Antibody Fv variants against a VOC domain-containing protein

The target was a VOC domain-containing protein from Actinomycetota.

Target sequence: MADATIGSILLASTHPERLRDWYTAAFSPKVDRTPGEPGYDVLDFDGFYIMLDRRDDVGDTNPEPGRVLLNVEVADARAAAGRLDELGATWLSPLEDRDGSWFGTAVDPDGNYVQIIQLSAQARAEMS

Starting Fv, with the heavy chain (HC) and light chain (LC) each numbered sequentially: VH: EVQLVESGGSVVQPGRALRLSCAASGITISDYLLYWVRQAPGKGLEWLGYINAGEGNTYYADSVKGRFTISRDNSKNTLYLQMNSLRIEDTAVYYCAKPLEYDEYLENKESVWGQGTTVTVSS VL: QSVLTQPRSVSGSPGQSVTISCTGTSSNVLAFYKVSWYQQHPGKAPKFMIYDNSKRPSGVPDRFSGSKSGNTASLIISGLQAEDEADYYCSSLAGIFSMVFGGGTQLTVL

Structure prediction before any mutation:
Amino acid sequence: MADATIGSILLASTHPERLRDWYTAAFSPKVDRTPGEPGYDVLDFDGFYIMLDRRDDVGDTNPEPGRVLLNVEVADARAAAGRLDELGATWLSPLEDRDGSWFGTAVDPDGNYVQIIQLSAQARAEMS
Amino acid sequence: EVQLVESGGSVVQPGRALRLSCAASGITISDYLLYWVRQAPGKGLEWLGYINAGEGNTYYADSVKGRFTISRDNSKNTLYLQMNSLRIEDTAVYYCAKPLEYDEYLENKESVWGQGTTVTVSS
Amino acid sequence: QSVLTQPRSVSGSPGQSVTISCTGTSSNVLAFYKVSWYQQHPGKAPKFMIYDNSKRPSGVPDRFSGSKSGNTASLIISGLQAEDEADYYCSSLAGIFSMVFGGGTQLTVL
């Protein structure tokens, strides 16, 4: 086992509320808020946290989104993609069936790349 | 105008329980994160815990975890602090507070504190 | 015991400037990332004075300012007035779902 765990990522944004709404609509994480003055939103993906902090020292969009991608495993990629399409989301790579598994890369409201992954039952069993 | 008014403070013996109330007006408390903070005589401020908006998840400082419970009654627009197994060191003024908010969708962004209610634990 | 360290007291004369420090010196402060300051007069509830290290809420006089460098935040009060005599607390996150106050600093205006 590793000596460390990566438990969270912080996304700085000039408009964190639009990120919260986008990720919530797409993936239904539990939403909480840190204490503090002001606190920031915490999206809970079964114990992994995406923390959304309002900051003025970042731009409105990510100028180099290929540096870091969030990989989100979902039970039903087509349903998640449908919810993203209702939000008018942009796709870097459309959702695609690859041998029973589904992969696609959406672009969040700040321009960050988010890969949607649904592994086939066979692929999931081979990884466990 | 947003107001928070604490009540329920009294003199109690060690080992007893006490419930404090924080009545809110000018906001719907389920839309906001709310704190409890205490201050022992001649001492500094101690954050005790909070309740989140929405589903109302609660979190506690280690000093009170397991003994204190934060809850709310949305129909009465009231926050509660249930204090069990009270100790002499729990003697303090207890405040409820609403922190500053930056959420664009919330109307009431200002930090607001109640006036405090006094709990004295003595034998 | 507080995990944010403040001097117990500072003093100044009317018209002077004073600085109150707040040092994040323990592991239970996640990042010492954003620091807030509160003023408390005797017998009163705390009043929110500074957030995000240096920003003032509406109604706070501009003679109160804040800064942060490394693991030390500072509250600076210029043009000191008698009504500034109070206790001052810093605060910061201690964990994702917890926060902490500093131990407080008593400001005396002589």

None of these binders was made or assayed, so every structure and outcome is a computed prediction.

The first variant changed HC tyrosine 102 to glutamine and LC tyrosine 51 to alanine, and it ranked level with the starting design, which remained the template. HC Tyr102 had only grazed the target, whereas the glutamine lay against target Pro38 and Arg54 and hydrogen-bonded to the backbone of Leu52 and Arg54. The small LC alanine gave up most of the tyrosine's contact with target Pro38, and HC Glu104 left target Glu17. Gains and losses may have cancelled.

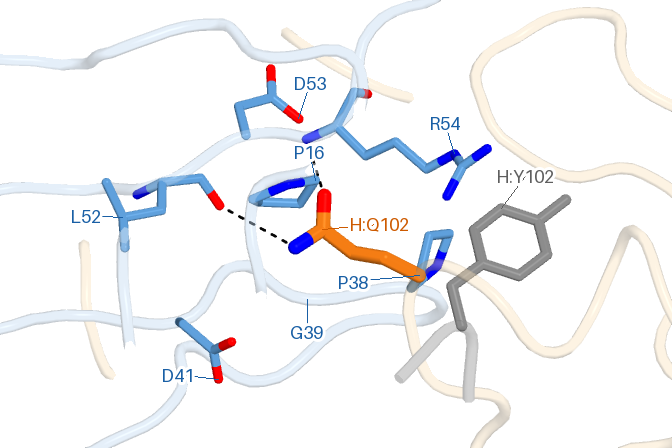
HC tyrosine 102 to glutamine near target Pro38, Leu52 and Arg54, with the old side chain gray, the new one orange and target residues blue. Each close-up shows one of several predicted models, with close polar atoms joined by dashes; the text follows the consensus of the predictions, so the two can differ.

Replacing HC tyrosine 59 with threonine and HC aspartate 103 with asparagine gave a lower rank. The shorter threonine lost the hydrogen bond to target Asp32. The neutral asparagine escaped a like-charge approach to target Glu17 but forfeited the salt bridge to target Arg20. Either loss could have been responsible.

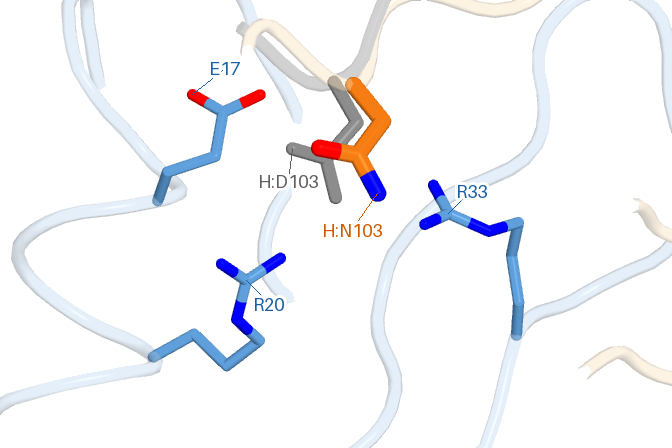
HC aspartate 103 to asparagine, with target Glu17, Arg20 and Arg33.

HC serine 111 to aspartate, paired with LC tyrosine 33 to isoleucine, left the rank about the same. The aspartate put a negative charge near target Glu37, which the serine had only brushed. The isoleucine, lacking a hydroxyl, lost the tyrosine's hydrogen bonds to target Asp53 and Arg55. The contacts did not explain why this cost so little.

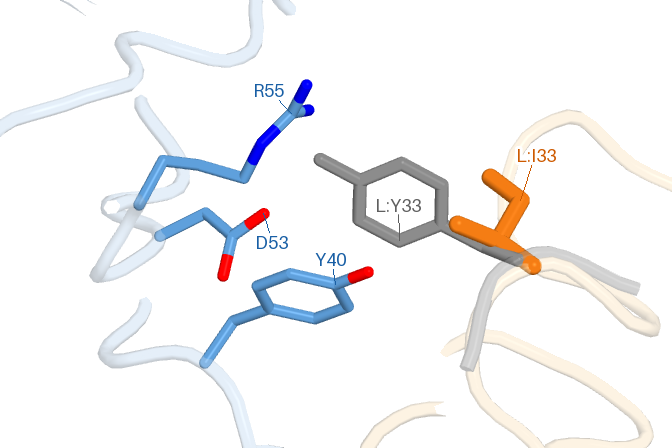
LC tyrosine 33 to isoleucine, with target Tyr40, Asp53 and Arg55.

The next variant combined HC leucine 33 to tryptophan, HC aspartate 103 to arginine and LC phenylalanine 97 to aspartate. It ranked far lower, and no reliable complex was predicted. In the template, HC Leu33 rested on target Arg33, HC Asp103 paired with target Arg20, and LC Phe97 covered target Val42 and Tyr49. Crowding, charge repulsion and an acid on a hydrophobic patch were all plausible causes.

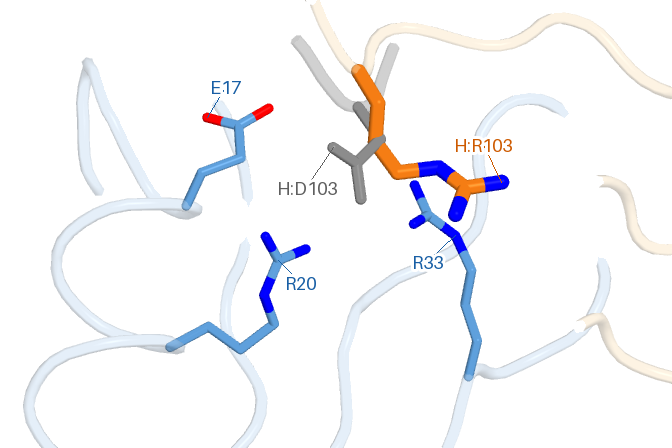
HC aspartate 103 to arginine, with target Glu17, Arg20 and Arg33.

With HC tyrosine 59 to serine, LC lysine 34 to arginine and LC phenylalanine 97 to valine, the rank fell far lower than the template's. The model found no dependable placement for this Fv. Serine and valine were probably too short to reproduce the contacts with target Asp32 and the Val42/Tyr49 patch, respectively. Arginine kept the charge that had paired LC Lys34 with target Asp53, but in a bulkier group.

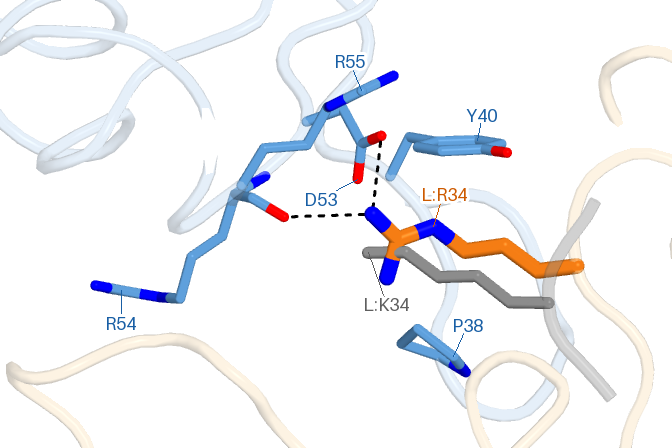
LC lysine 34 to arginine, with target Tyr40, Asp53 and Arg55.

A variant carrying HC asparagine 52 to arginine and LC alanine 94 to tyrosine ranked far lower, its position on the target unresolved. HC Asn52 had hydrogen-bonded to target Asp32 and the backbone of target Arg33, while LC Ala94 had no lasting contact. Both replacements added considerable bulk, and either might have obstructed the fit.

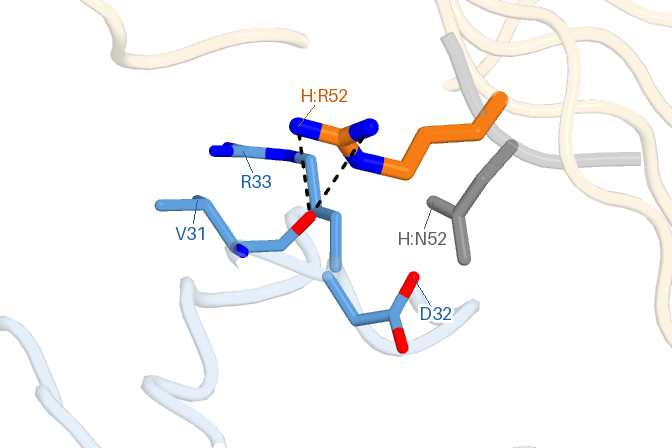
HC asparagine 52 to arginine, with target Val31, Asp32 and Arg33.

HC leucine 100 to tyrosine together with HC tyrosine 102 to glutamate ranked higher and became the template. HC Tyr100 kept the backbone hydrogen bond and packing with target Glu37, and its ring also reached target Pro38. HC Glu102 turned a marginal position into a close contact, lying against target Pro38 and Arg54 and engaging the arginine through a salt bridge and a backbone hydrogen bond. Charge complementarity probably helped, although neither replacement was tried alone.

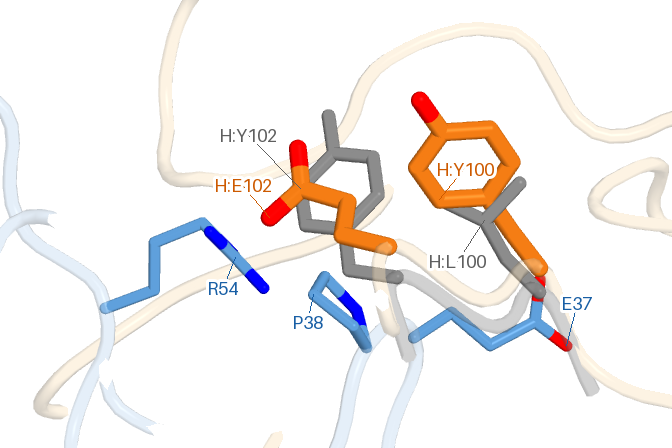
HC leucine 100 to tyrosine and HC tyrosine 102 to glutamate, with target Glu37, Pro38 and Arg54.

Changing HC asparagine 52 to glutamine and HC glutamate 104 to aspartate made no real difference to the rank, so the template stayed. The longer amide lost the hydrogen bond to target Asp32 but kept the one to the target Arg33 backbone. The shorter acid lost a hydrogen bond to target His15 while preserving a salt bridge to target Arg54 and the contacts with Glu17. Both conservative changes appeared tolerable.

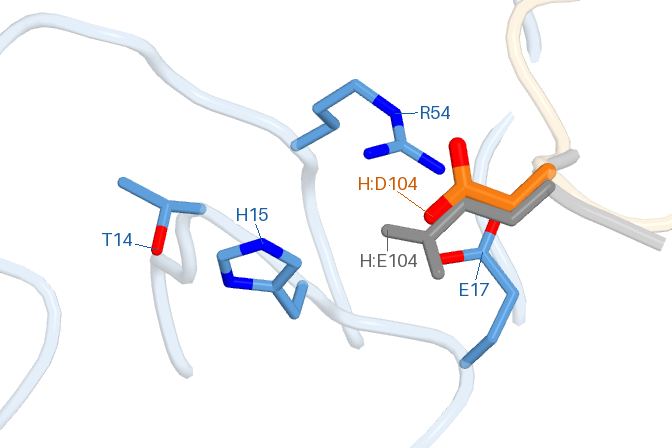
HC glutamate 104 to aspartate, with target His15, Glu17 and Arg54.

HC tyrosine 35 to asparagine and LC tyrosine 51 to asparagine raised the rank, and both were carried forward. HC Asn35 surrendered most of the tyrosine's contact with target Pro35 and its hydrogen bond to the Gly36 backbone. LC Asn51, a framework residue, made a hydrogen bond to the target Glu37 backbone, where the tyrosine had by then been only loosely in touch. HC Leu33 gained contact with target Pro35, and LC Lys34 a backbone hydrogen bond to target Tyr40. Smaller side chains may have let this target loop settle differently between the chains.

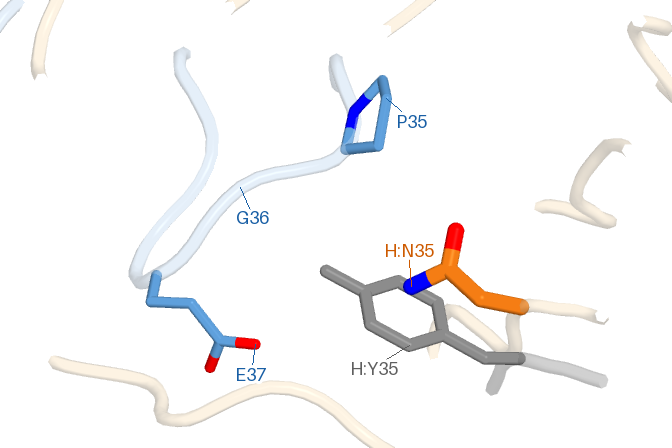
HC tyrosine 35 to asparagine, with target Pro35, Gly36 and Glu37.

Three replacements, HC tyrosine 100 to isoleucine, HC tyrosine 105 to lysine and LC tyrosine 33 to lysine, ranked on a par with the template and were not kept. The isoleucine reproduced the contacts with target Glu37 and Pro38. HC Lys105 turned a hydrogen bond to target Asp21 into a salt bridge, but sat near the positive target Arg20, which may have offset it. LC Lys33 lost the ring's contact with target Tyr40 and Met51, again suggesting a forgiving position.

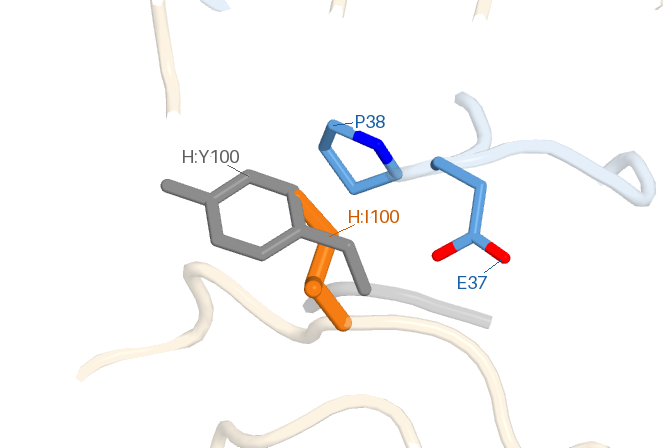
HC tyrosine 100 to isoleucine, with target Glu37 and Pro38.

The variant with HC asparagine 57 to threonine, LC phenylalanine 32 to asparagine and LC asparagine 53 to glutamine ranked higher and took over as the template. HC Thr57 hydrogen-bonded to target Lys30, whereas the asparagine had bonded to Asp32. LC Asn32 stayed at the fringe near target Tyr40, and LC Gln53 shifted its faint contact from target Asp56 to Asp53, Arg54 and Arg55. These small differences did not clearly account for the gain.

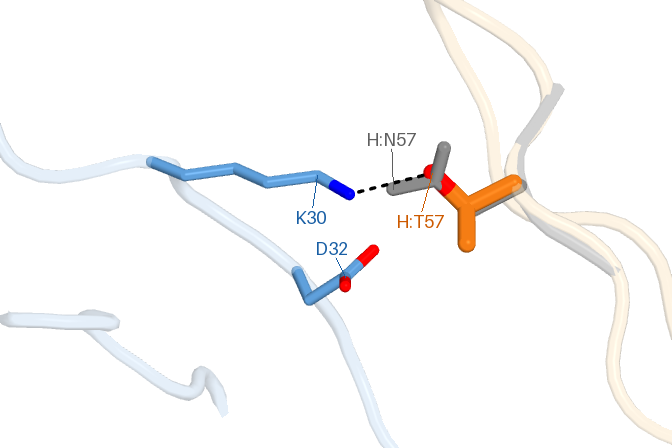
HC asparagine 57 to threonine, with target Lys30 and Asp32.

The rank held about steady for HC tyrosine 100 to isoleucine with LC phenylalanine 97 to tryptophan, and the template was retained. Isoleucine again matched the tyrosine's contacts. The tryptophan still covered target Val42 and Tyr49, reached Asp32 and added a hydrogen bond to Tyr49, so the patch seemed to accept a larger aromatic. Possibly offsetting this, HC Thr57 lost target Lys30 and LC Lys55 lost its salt bridge to target Asp56.

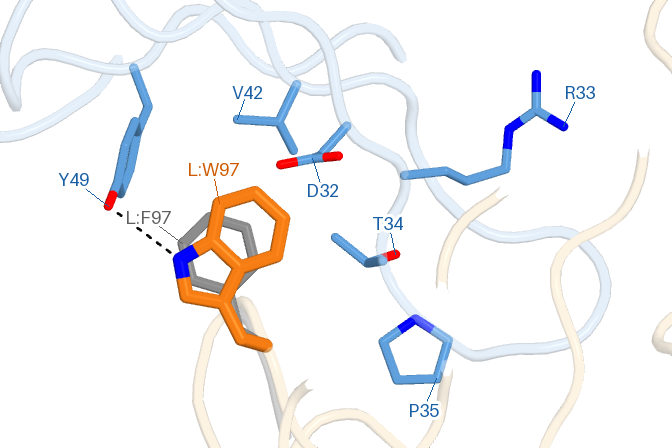
LC phenylalanine 97 to tryptophan, with target Asp32, Val42 and Tyr49.

HC asparagine 52 to lysine, made alongside LC glutamine 53 to tryptophan, lowered the rank. The lysine formed a salt bridge with target Asp32 and a hydrogen bond to the Val31 backbone, but abandoned target Arg33, and HC Thr57 lost its bond to target Lys30. The tryptophan lay against target Arg55 and Asp57. Since the tolerated glutamine at HC 52 had kept the Arg33 backbone bond, that bond may have mattered more than pairing charges, though the tryptophan could also have been responsible.

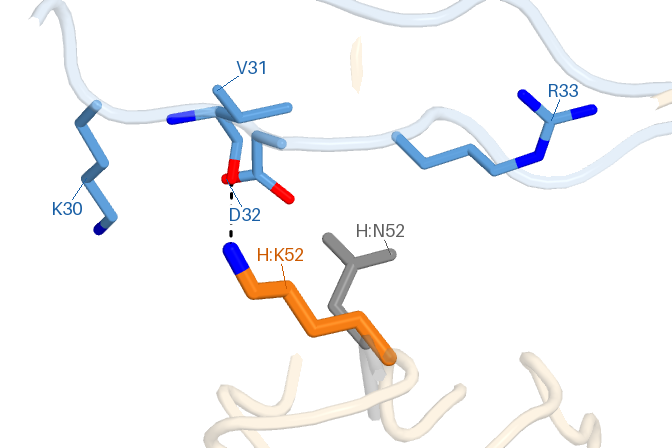
HC asparagine 52 to lysine, with target Lys30, Val31, Asp32 and Arg33.

Next came HC aspartate 103 to glutamine, HC glutamate 104 to valine and HC serine 111 to histidine, which together ranked lower. The glutamine relieved repulsion from target Glu17 and Asp41 and hydrogen-bonded to Arg20 and Asp41, but the Arg20 salt bridge was gone. The valine largely withdrew from target Glu17, and the histidine, like the serine, only skimmed target Glu37. HC Tyr105 also lost its bond to target Asp21. These acids seemed useful despite their negative neighbours.

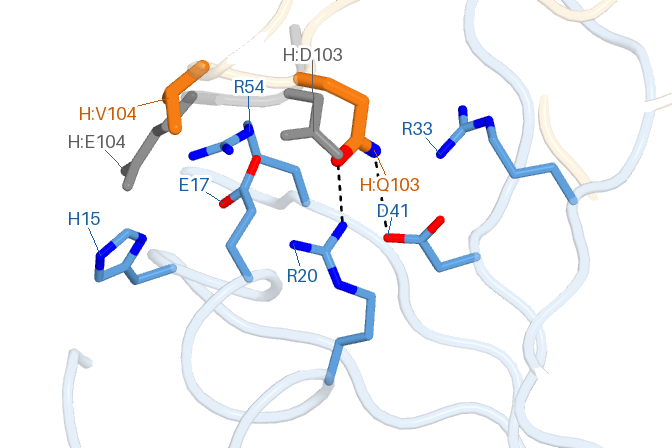
HC aspartate 103 to glutamine and HC glutamate 104 to valine, with target Glu17, Arg20, Asp41 and Arg54.

HC proline 99 to leucine with LC tyrosine 33 to phenylalanine ranked lower than the template. The leucine pressed against target Pro35, Gly36 and Glu37, a stretch the proline had scarcely reached. The phenylalanine kept target Tyr40 and added Met51. Contacts alone did not explain the drop, but proline's rigidity may have helped to shape CDR-H3.

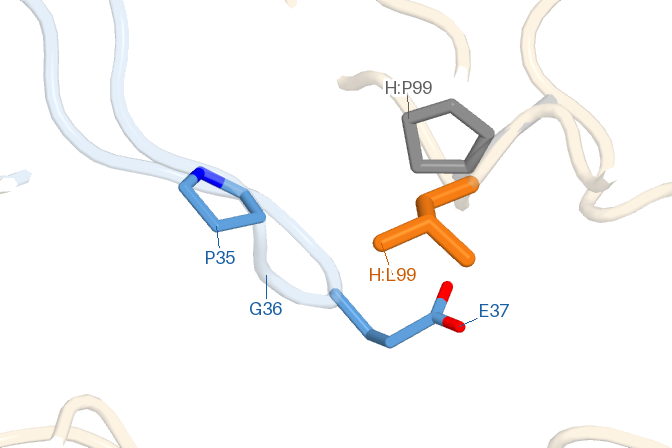
HC proline 99 to leucine, with target Pro35, Gly36 and Glu37.

The best design was the eleventh variant, which ranked far higher than the start and had a confidently predicted interface. It carried Asn35, Thr57, Tyr100 and Glu102 in the HC, and Asn32, Asn51 and Gln53 in the LC.

Final sequence: VH: EVQLVESGGSVVQPGRALRLSCAASGITISDYLLNWVRQAPGKGLEWLGYINAGEGTTYYADSVKGRFTISRDNSKNTLYLQMNSLRIEDTAVYYCAKPYEEDEYLENKESVWGQGTTVTVSS VL: QSVLTQPRSVSGSPGQSVTISCTGTSSNVLANYKVSWYQQHPGKAPKFMINDQSKRPSGVPDRFSGSKSGNTASLIISGLQAEDEADYYCSSLAGIFSMVFGGGTQLTVL

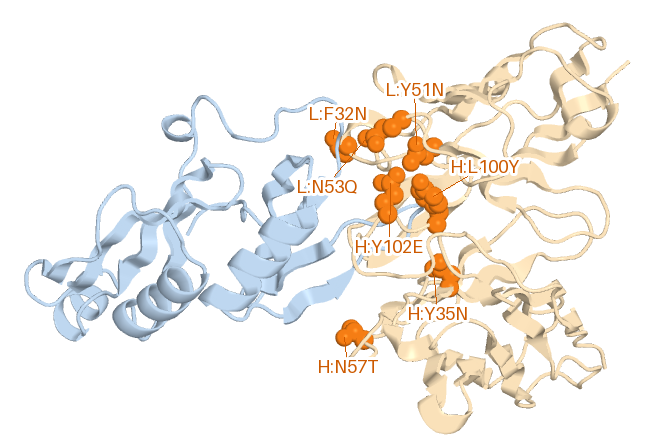
The final complex, with the target pale blue, the binder pale orange and side chains that differ from the start as orange spheres.

Overall, the predictions favored a binder that enclosed the target loop from Thr34 to Tyr40. HC Tyr50, LC Leu93 and LC Met99 covered target Pro35, while LC Tyr38, LC Asn51 and the backbone of HC 100 hydrogen-bonded to target Glu37. Tyrosine or isoleucine suited HC 100, and small amides at HC 35 and LC 51 were favored as a pair. Along target Lys30 to Arg33, the preferred groups were neutral hydrogen bonders: an amide at HC 52, threonine at HC 57 and tyrosine at HC 59.

The favored design also matched charges, with acids at HC 101, 102 and 103 facing target Arg33, Arg54 and Arg20, and lysines at LC 34 and 55 facing target Asp53 and Asp56. Phenylalanine or tryptophan at LC 97 suited target Val42 and Tyr49. With the caveat that every replacement was tried in combination, the predictions argued against removing the HC 103 acid, shortening HC Tyr59, placing a long basic residue at HC 52, giving up the LC 97 aromatic, or exchanging HC Pro99 for leucine.